# Designing a minibinder against a rhodanese domain-containing protein

The target is a rhodanese domain-containing protein from Alkalilimnicola ehrlichii.

Target sequence, possibly one domain of the protein: MMRWLLAALALQFQLVAAAAGDPVWDYPHMNVAGYRVAHYRAPTPPTVPEGRRVDTAEVAKLVAQGDAVLVDVMPALLRDTGAGLSWIVLEERQHIPGSVWLPNVGLGQPEPEVVDWFERNLQQLTDGDQDRPLLFYCVSDCWMAWNAVRRAYRLGFRNLLWYAEGSDGWAAAGNETVAASPRPWLCRGG

Starting binder: MSEEEREDLEEIIDLLEALIDYLENGPSDDPSRRPKGFKTTLPPFSPKEVIKYAKRQLKEIAEK

Computed backbone of the complex, before any changes:
Amino acid sequence: MMRWLLAALALQFQLVAAAAGDPVWDYPHMNVAGYRVAHYRAPTPPTVPEGRRVDTAEVAKLVAQGDAVLVDVMPALLRDTGAGLSWIVLEERQHIPGSVWLPNVGLGQPEPEVVDWFERNLQQLTDGDQDRPLLFYCVSDCWMAWNAVRRAYRLGFRNLLWYAEGSDGWAAAGNETVAASPRPWLCRGG
Amino acid sequence: MSEEEREDLEEIIDLLEALIDYLENGPSDDPSRRPKGFKTTLPPFSPKEVIKYAKRQLKEIAEK
């Protein structure tokens, strides 16, 4: 009886220790819905289940063709003034030309208003075509783009691309960037 | 002090209070830990980003 209890405890300890040390699978920082909820700048996995990972060369083709909707998901503070919601940008940002910046849609547990806003923007940007290519990115090692792919899939979108190297990888390859501004909160058609 | 300046100072104070909570208790996306007047917790932001923003805002207020 004592030997079985010690063996069971040792096995459970090894399983917990392995999970805690695995950078690809980091259980304390994922919620039960399968979103990352902390340490958003830790190394990201090699893939995202609901989409396809693309590299900088493929993104350059997408930009040149103009067929994909490019979605920057870098976060911003969302201020509530009582008169409405607005974005506060803590640090000026350069991103991929032609992108739409939708902050906070890649948080693990965003406010319901942010999720509704995300869905409305995707419907507008795709003209309701759930097969329109959607590219999600932020910076390198950024779980928020990974989350945004998963969230878009759960909203019904089916042609999902993940650019894991993000704006850092784009700029490091010598590509043009432009000044970014968040899409206005009150934009129903914009 | 104008109403606008008072609101700007209150924003900075609320962000710094949330930053103190972050540093003492660790990061959290729990809605009860949001800065007052914001719909966003401090994760995903670093403490350095928040401090730099607060410093810039205080500097702009002081120059008025």
């Amino acid at each position: 009886m004592m030997r079985w209890l010690l063996a069971a405890l040792a096995l459970q300890f090894q399983l917990v220790a392995a999970a805690a040390g695995d950078p690809v699978w980091d259980y304390p920082h994922m919620n039960v819905a399968g979103y990352r909820v902390a340490h958003y700048r830790a190394p990201t996995p090699p893939t995202v289940p609901e989409g396809r990972r693309v590299d900088t060369a493929e993104v350059a083709k997408l930009v040149a063709q103009g067929d994909a909707v490019l979605v920057d998901v870098m976060p911003a503070l969302l201020r509530d003034t009582g008169a409405g919601l607005s974005w506060i940008v803590l640090e000026e940002r350069q991103h991929i030309p032609g992108s739409v910046w939708l902050p906070n849609v890649g948080l693990g547990q965003p406010e319901p208003e942010v999720v509704d806003w995300f869905e409305r923007n995707l419907q507008q940007l795709t003209d309701g075509d759930q097969d329109r290519p959607l590219l999600f990115y932020c910076v390198s090692d950024c779980w928020m783009a990974w989350n945004a792919v998963r969230r878009a899939y759960r909203l019904g979108f089916r042609n999902l691309l993940w650019y894991a190297e993000g704006s850092d990888g784009w700029a490091a390859a010598g590509n043009e960037t432009v000044a970014a501004s968040p899409r206005p909160w009150l934009c129903r058609g914009g | 002090m104008s109403e606008e300046e008072r609101e700007d100072l209150e924003e900075i104070i609320d962000l710094l209070e949330a930053l103190i909570d972050y540093l003492e208790n660790g990061p959290s996306d729990d809605p009860s830990r949001r800065p007052k007047g914001f719909k966003t917790t401090l994760p995903p932001f670093s403490p350095k980003e928040v401090i730099k923003y607060a410093k810039r805002q205080l500097k702009e207020i002081a120059e008025k």

All structures and effects on binding here are computer predictions, not measurements.

## The binder's long loop and its flanking helices

What happens when the binder's isoleucine 20 goes to leucine and aspartate 29 to glutamate? Predicted affinity rises, making this the baseline, the design that further mutations build on. Position 20 has no steady target contact either way. Asp29 only grazes the target, whereas the longer Glu29 lies against target Tyr40 and hydrogen-bonds to it. Extra reach may help, though the two mutations cannot be separated.

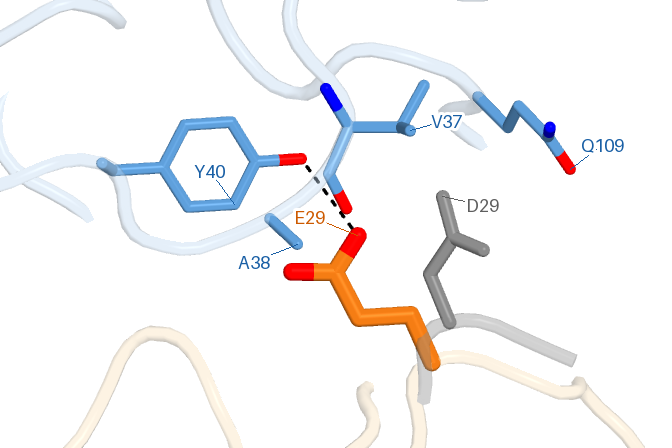
Aspartate 29 to glutamate, with the old side chain gray, the new one orange, and target Val37, Ala38, Tyr40 and Gln109 blue. These views use one predicted model apiece and draw its polar contacts as dashes; the description keeps to bonds found in a majority of the models.

How does the binder take threonine 40 to leucine with arginine 56 to methionine? The pair is far inferior by the score and is dropped. Thr40 and Arg56 hydrogen-bond to the backbone of target Leu78 and Leu90, respectively. Their nonpolar replacements cannot, and Leu40's packing against target Leu77 apparently fails to compensate.

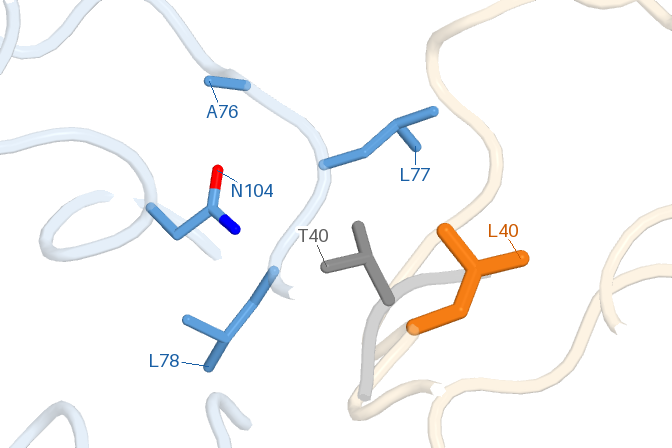
Threonine 40 to leucine, beside target Leu77, Leu78 and Asn104.

What about lysine 39 to tyrosine with glutamate 49 to isoleucine? Predicted affinity falls, so the baseline stands. Tyr39 keeps the backbone hydrogen bond to target Leu78 but loses lysine's salt bridges to target Asp80 and Glu113. That may outweigh any relief from Ile49 removing a negative charge near target Glu91.

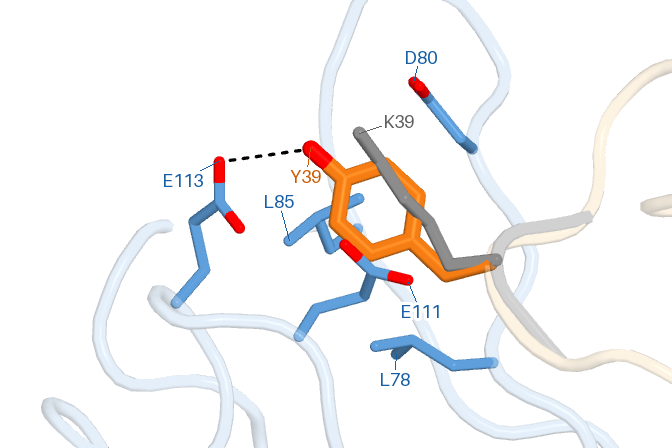
Lysine 39 to tyrosine, among target Leu78, Asp80 and Glu113.

Does changing glutamate 11 to arginine and phenylalanine 45 to arginine matter? This round is predicted to be neutral and is not kept. Arg11 trades a salt bridge with target Arg79 for added packing against target Ile88. Arg45 gives up the ring's contacts with target Pro75, Ala76, Leu77 and Leu90. The contacts do not explain why this costs so little.

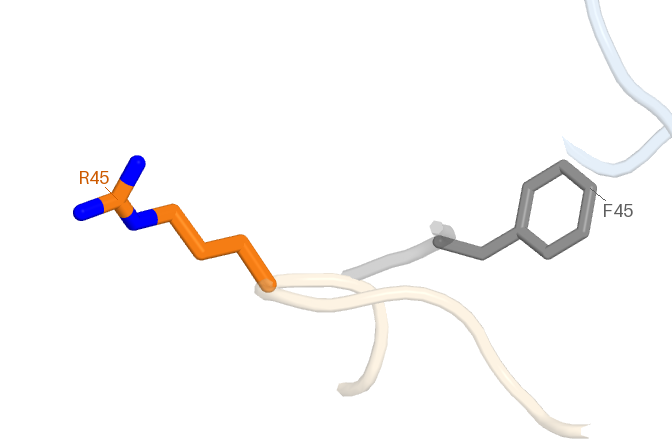
Phenylalanine 45 to arginine, with the old binder laid onto the new pose.

What follows from glycine 37 to alanine with tyrosine 53 to arginine? Predicted affinity falls sharply, and both are discarded. In the baseline, Gly37 forms a backbone hydrogen bond with target Asp80, and Tyr53 covers target Ile88 and Leu90. The variant cannot be placed reliably, so a strained loop or a poorly covered hydrophobic patch is only a guess.

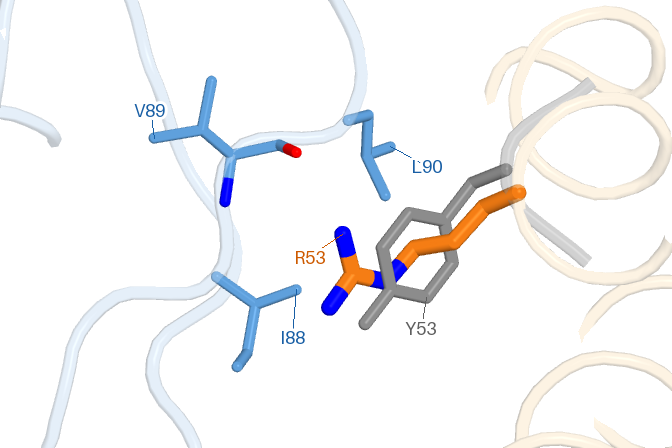
Tyrosine 53 to arginine, overlaid on the earlier pose near target Ile88 and Leu90.

## Around the target's Leu77–Asp80 strand

Where do phenylalanine 38 to methionine and glutamate 49 to methionine lead? The result is superior by the score and becomes the baseline. Flexible Met38 retains contact with target Leu77 and Arg79 and also reaches Ile88. Met49 rests against target Leu90 and Glu91 without glutamate's like charge. Either mutation could be responsible.

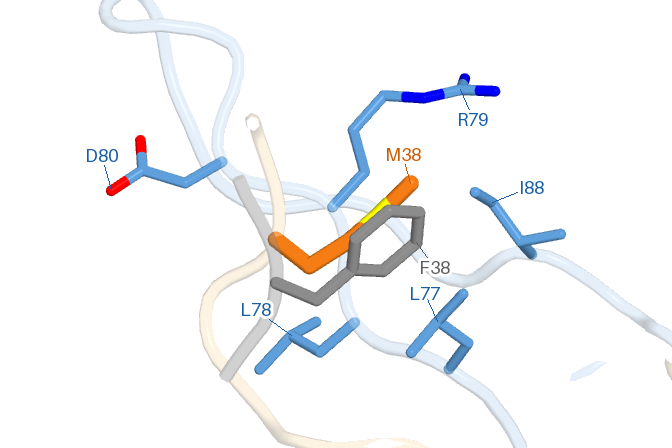
Phenylalanine 38 to methionine, with target Leu77, Arg79 and Ile88.

What do glutamate 11 to aspartate and methionine 38 to aspartate do? They are predicted to be strongly deleterious and are dropped. No dependable pose emerges, but the shorter Asp11 might miss the salt bridge to target Arg79, while Asp38 would bring charge to a largely hydrophobic site.

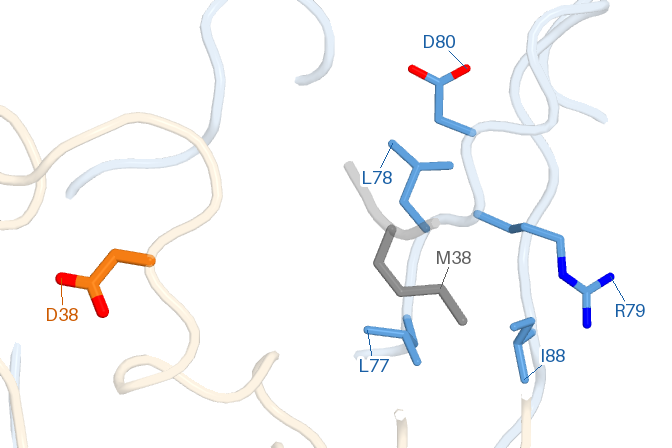
Methionine 38 to aspartate, overlaid on the earlier pose near target Leu77, Arg79 and Ile88.

How does the binder's first helix respond to glutamate 11 to proline with leucine 15 to phenylalanine? The variant is far inferior by the score and is set aside, its placement uncertain. Proline cannot form Glu11's salt bridge and may disrupt the helix. Leu15 only brushes target Leu77, and whether a ring fits there remains unresolved.

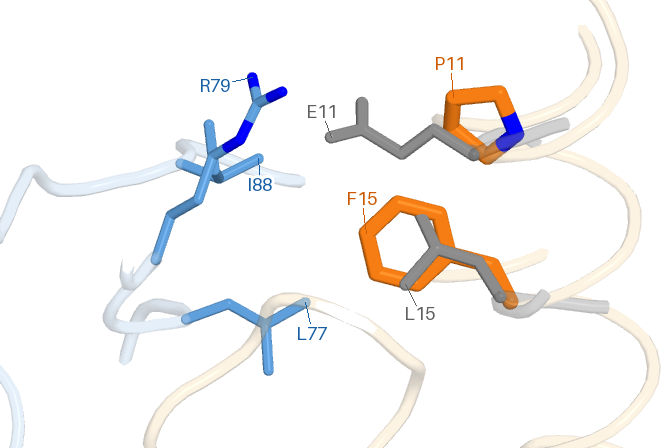
Leucine 15 to phenylalanine and glutamate 11 to proline, with target Leu77, Arg79 and Ile88.

What comes of glutamate 29 to alanine with lysine 39 to isoleucine? Predicted affinity falls steeply, leaving the baseline unchanged. Ala29 loses the contact that Glu29 now makes with target Gln109. Ile39 still touches target Leu78 and Leu85 but cannot form a salt bridge with Glu113, again suggesting that lysine's charge matters. Binder Arg34 also loses its bridge to target Glu111.

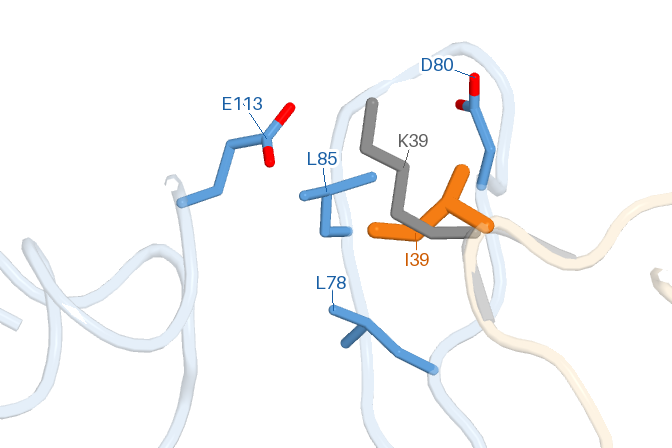
Lysine 39 to isoleucine, with target Leu78, Leu85 and Glu113.

And lysine 39 to glutamine with phenylalanine 45 to proline? This pair is predicted to be highly deleterious and is discarded. Glutamine lacks the positive charge, while proline constrains the loop and removes a ring that now touches target residues including Tyr40, Pro75 and Met144. Without a trustworthy pose, both explanations are tentative.

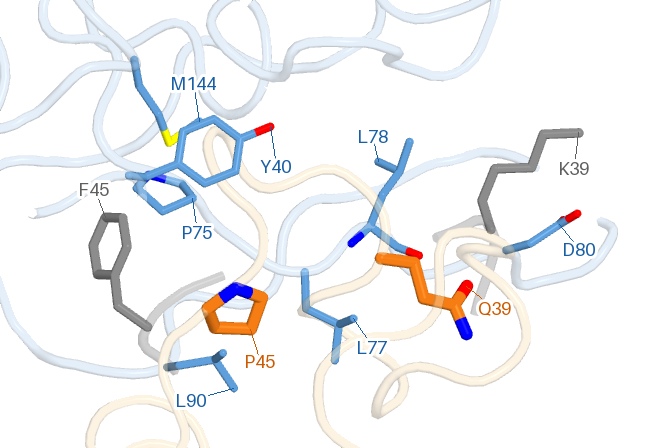
Phenylalanine 45 to proline and lysine 39 to glutamine, overlaid on the earlier pose near target Tyr40, Pro75 and Leu78.

## The target's Tyr40 loop and Ile88–Glu91 stretch

What is the effect of glutamate 29 to arginine with methionine 49 to serine? Predicted affinity falls a long way, so neither stays. Yet Arg29 adds a hydrogen bond to the backbone of target Gln109, and Ser49 adds one to target Glu91. The cost may lie elsewhere: binder Thr40 loses packing against target Leu78, as does binder Pro43 against target Pro75 and Ala76.

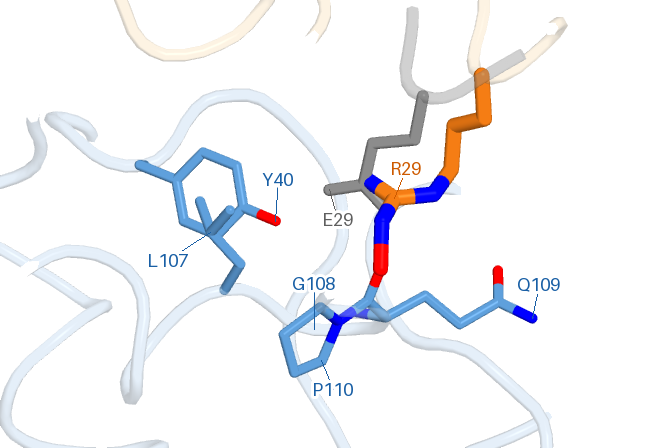
Glutamate 29 to arginine, near target Tyr40 and Gln109.

How does glutamate 29 to aspartate fare alongside serine 46 to threonine? It is inferior by the score, and the baseline holds. Asp29 exchanges contact with target Gln109 for a hydrogen bond to target Tyr40, and Thr46 loses a faint touch on target Leu90. Binder Thr40 and Pro43 shed the same packing as in the previous round, a possible shared cause.

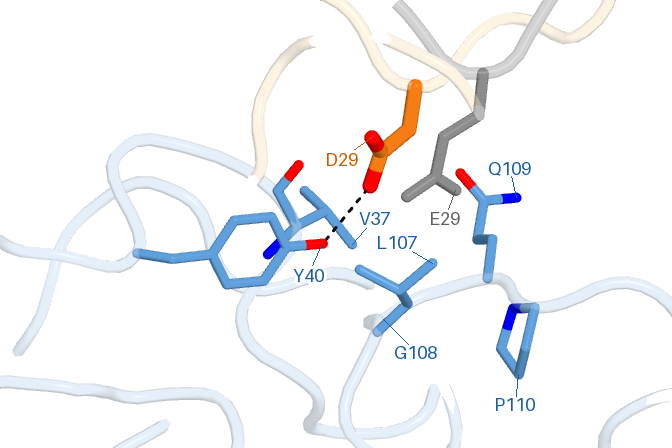
Glutamate 29 to aspartate, near target Val37, Tyr40 and Gln109.

What if leucine 15 goes to proline and tyrosine 53 to isoleucine? The combination is predicted to be severely deleterious and is dropped. Its binding arrangement is uncertain. Proline may distort the first helix, and isoleucine may cover target Ile88 and Leu90 less well than a broad ring.

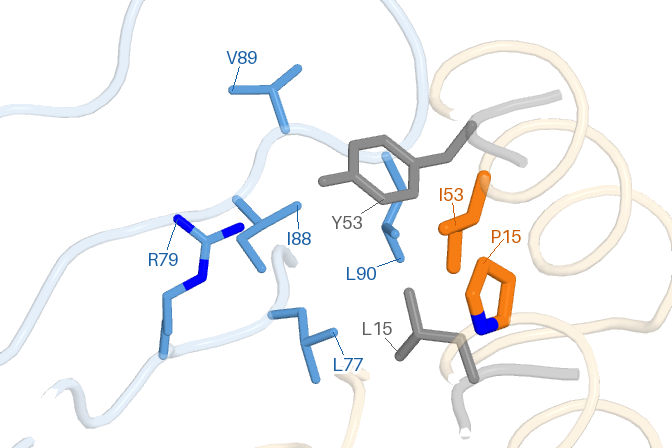
Tyrosine 53 to isoleucine and leucine 15 to proline, overlaid on the earlier pose near target Leu77, Ile88 and Leu90.

What results from proline 43 to glutamate with methionine 49 to glutamate? Predicted affinity rises, and both enter the baseline. Pro43 sits against target Pro75, Ala76 and Leu90, whereas Glu43 meets target Ala38 and Tyr40 and hydrogen-bonds to the backbone of His39. Since Glu49 restores the like charge near target Glu91, the new loop contact is the likelier source of the gain.

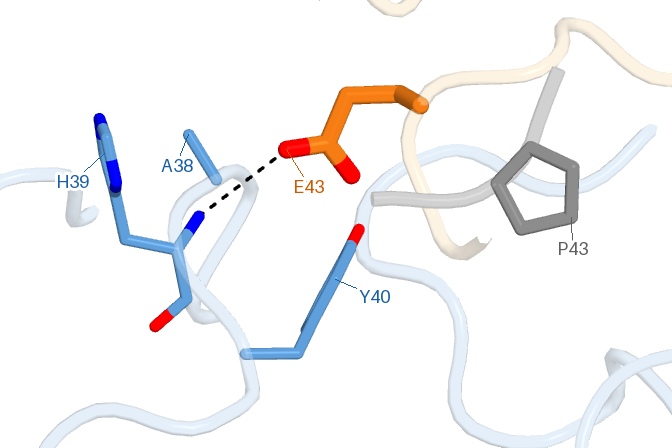
Proline 43 to glutamate, with the old binder laid onto the new pose beside target Ala38, His39 and Tyr40.

Do glutamate 10 to glutamine and glutamate 49 to methionine shift the balance? The variant is about level by the score and is not adopted. Neither residue at position 10 steadily touches the target. Met49 replaces the like-charge pairing with packing against target Glu91, so that repulsion seems to cost little.

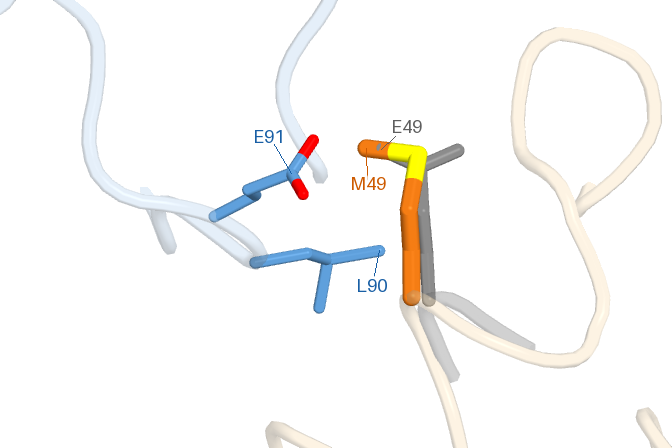
Glutamate 49 to methionine, beside target Leu90 and Glu91.

How about glutamate 49 to threonine with tyrosine 53 to leucine? Predicted affinity falls markedly, and the baseline remains. Thr49 gains a hydrogen bond to target Glu91, and Leu53 still meets target Ile88 and Leu90. These contacts leave the result unexplained, though tyrosine's larger surface may matter.

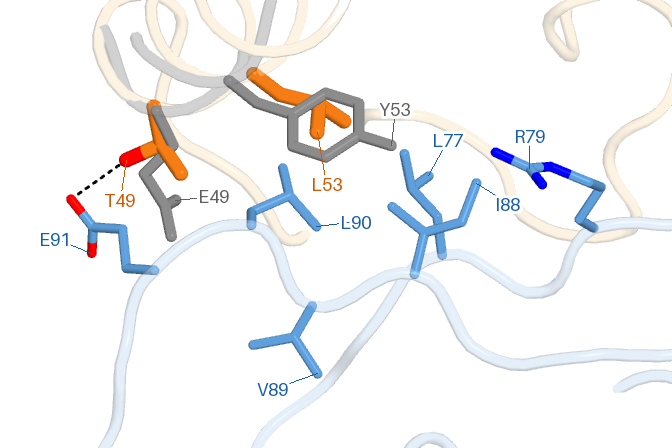
Tyrosine 53 to leucine and glutamate 49 to threonine, with target Ile88, Leu90 and Glu91.

Where do leucine 42 to glutamate and glutamate 49 to aspartate leave the design? It is far inferior by the score, cannot be positioned with confidence, and is discarded. Leu42 only skims target Leu77, but a charge there might be partly buried or unsettle the loop. Asp49 keeps the negative charge on a shorter side chain.

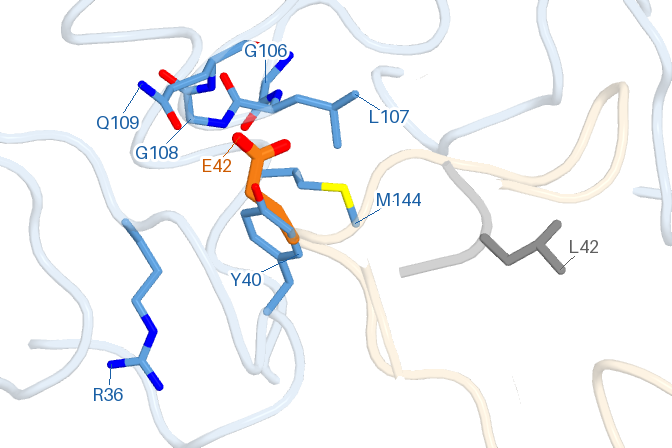
Leucine 42 to glutamate, overlaid on the earlier pose near target Tyr40, Leu107 and Met144.

What happens with glutamate 43 to asparagine and arginine 56 to methionine? They are predicted to be strongly deleterious and are not kept. The pose shifts, with Asn43 bonding to the backbone of target Pro75 instead of His39. Met56 loses the hydrogen bond to target Leu90, and binder Glu29 and Gly37 lose theirs to target Tyr40 and Asp80. Either mutation could drive the rearrangement.

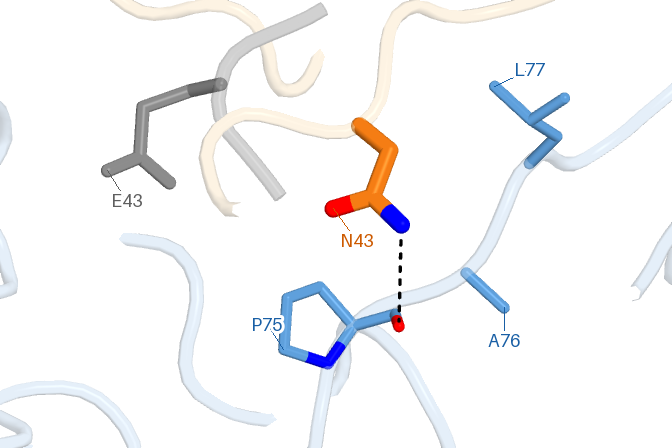
Glutamate 43 to asparagine, with the old binder laid onto the new pose beside target Pro75, Ala76 and Leu77.

## The interface as a whole

The best design carries isoleucine 20 to leucine, aspartate 29 to glutamate, phenylalanine 38 to methionine and proline 43 to glutamate. It is far superior to the start by the score, and its interface is confidently predicted.

Final binder: MSEEEREDLEEIIDLLEALLDYLENGPSEDPSRRPKGMKTTLEPFSPKEVIKYAKRQLKEIAEK

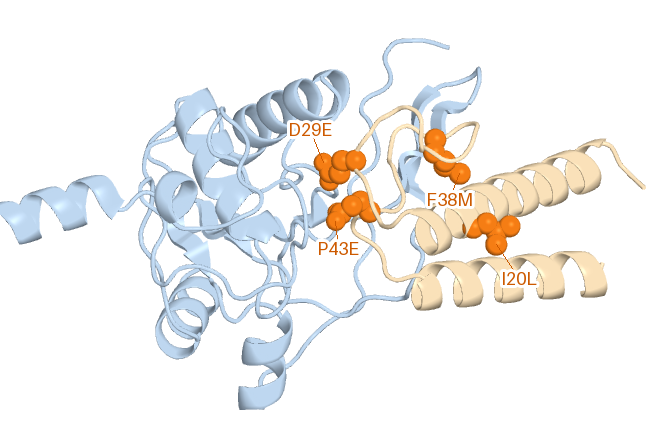
The final complex, with the target pale blue, the binder pale orange and side chains that differ from the start as orange spheres.

Because mutations come in pairs, preferences at single positions are inferences. The predictions favor a binder loop that hydrogen-bonds to the backbone of target Leu78 and Asp80 through Gly37, Lys39 and Thr40, with a nonpolar side chain such as Met38 alongside. They also favor complementary charges: binder Lys39 with target Asp80 and Glu113, binder Arg34 with target Glu111, and binder Glu11 with target Arg79, although this last bridge appears dispensable.

The favored binder reaches the target's Tyr40 loop with glutamates at 29 and 43, covers target Ile88 and Leu90 with aromatic Tyr53, and bonds to the Leu90 backbone through Arg56. Binder Pro44 and Phe45 pack around target Pro75, though arginine at 45 is tolerated in one pairing. Position 49 accepts glutamate or methionine.

The predictions argue against prolines in the binder's first helix, acidic residues at 38 or 42, removing the charge at 39, and replacing Tyr53 or Arg56.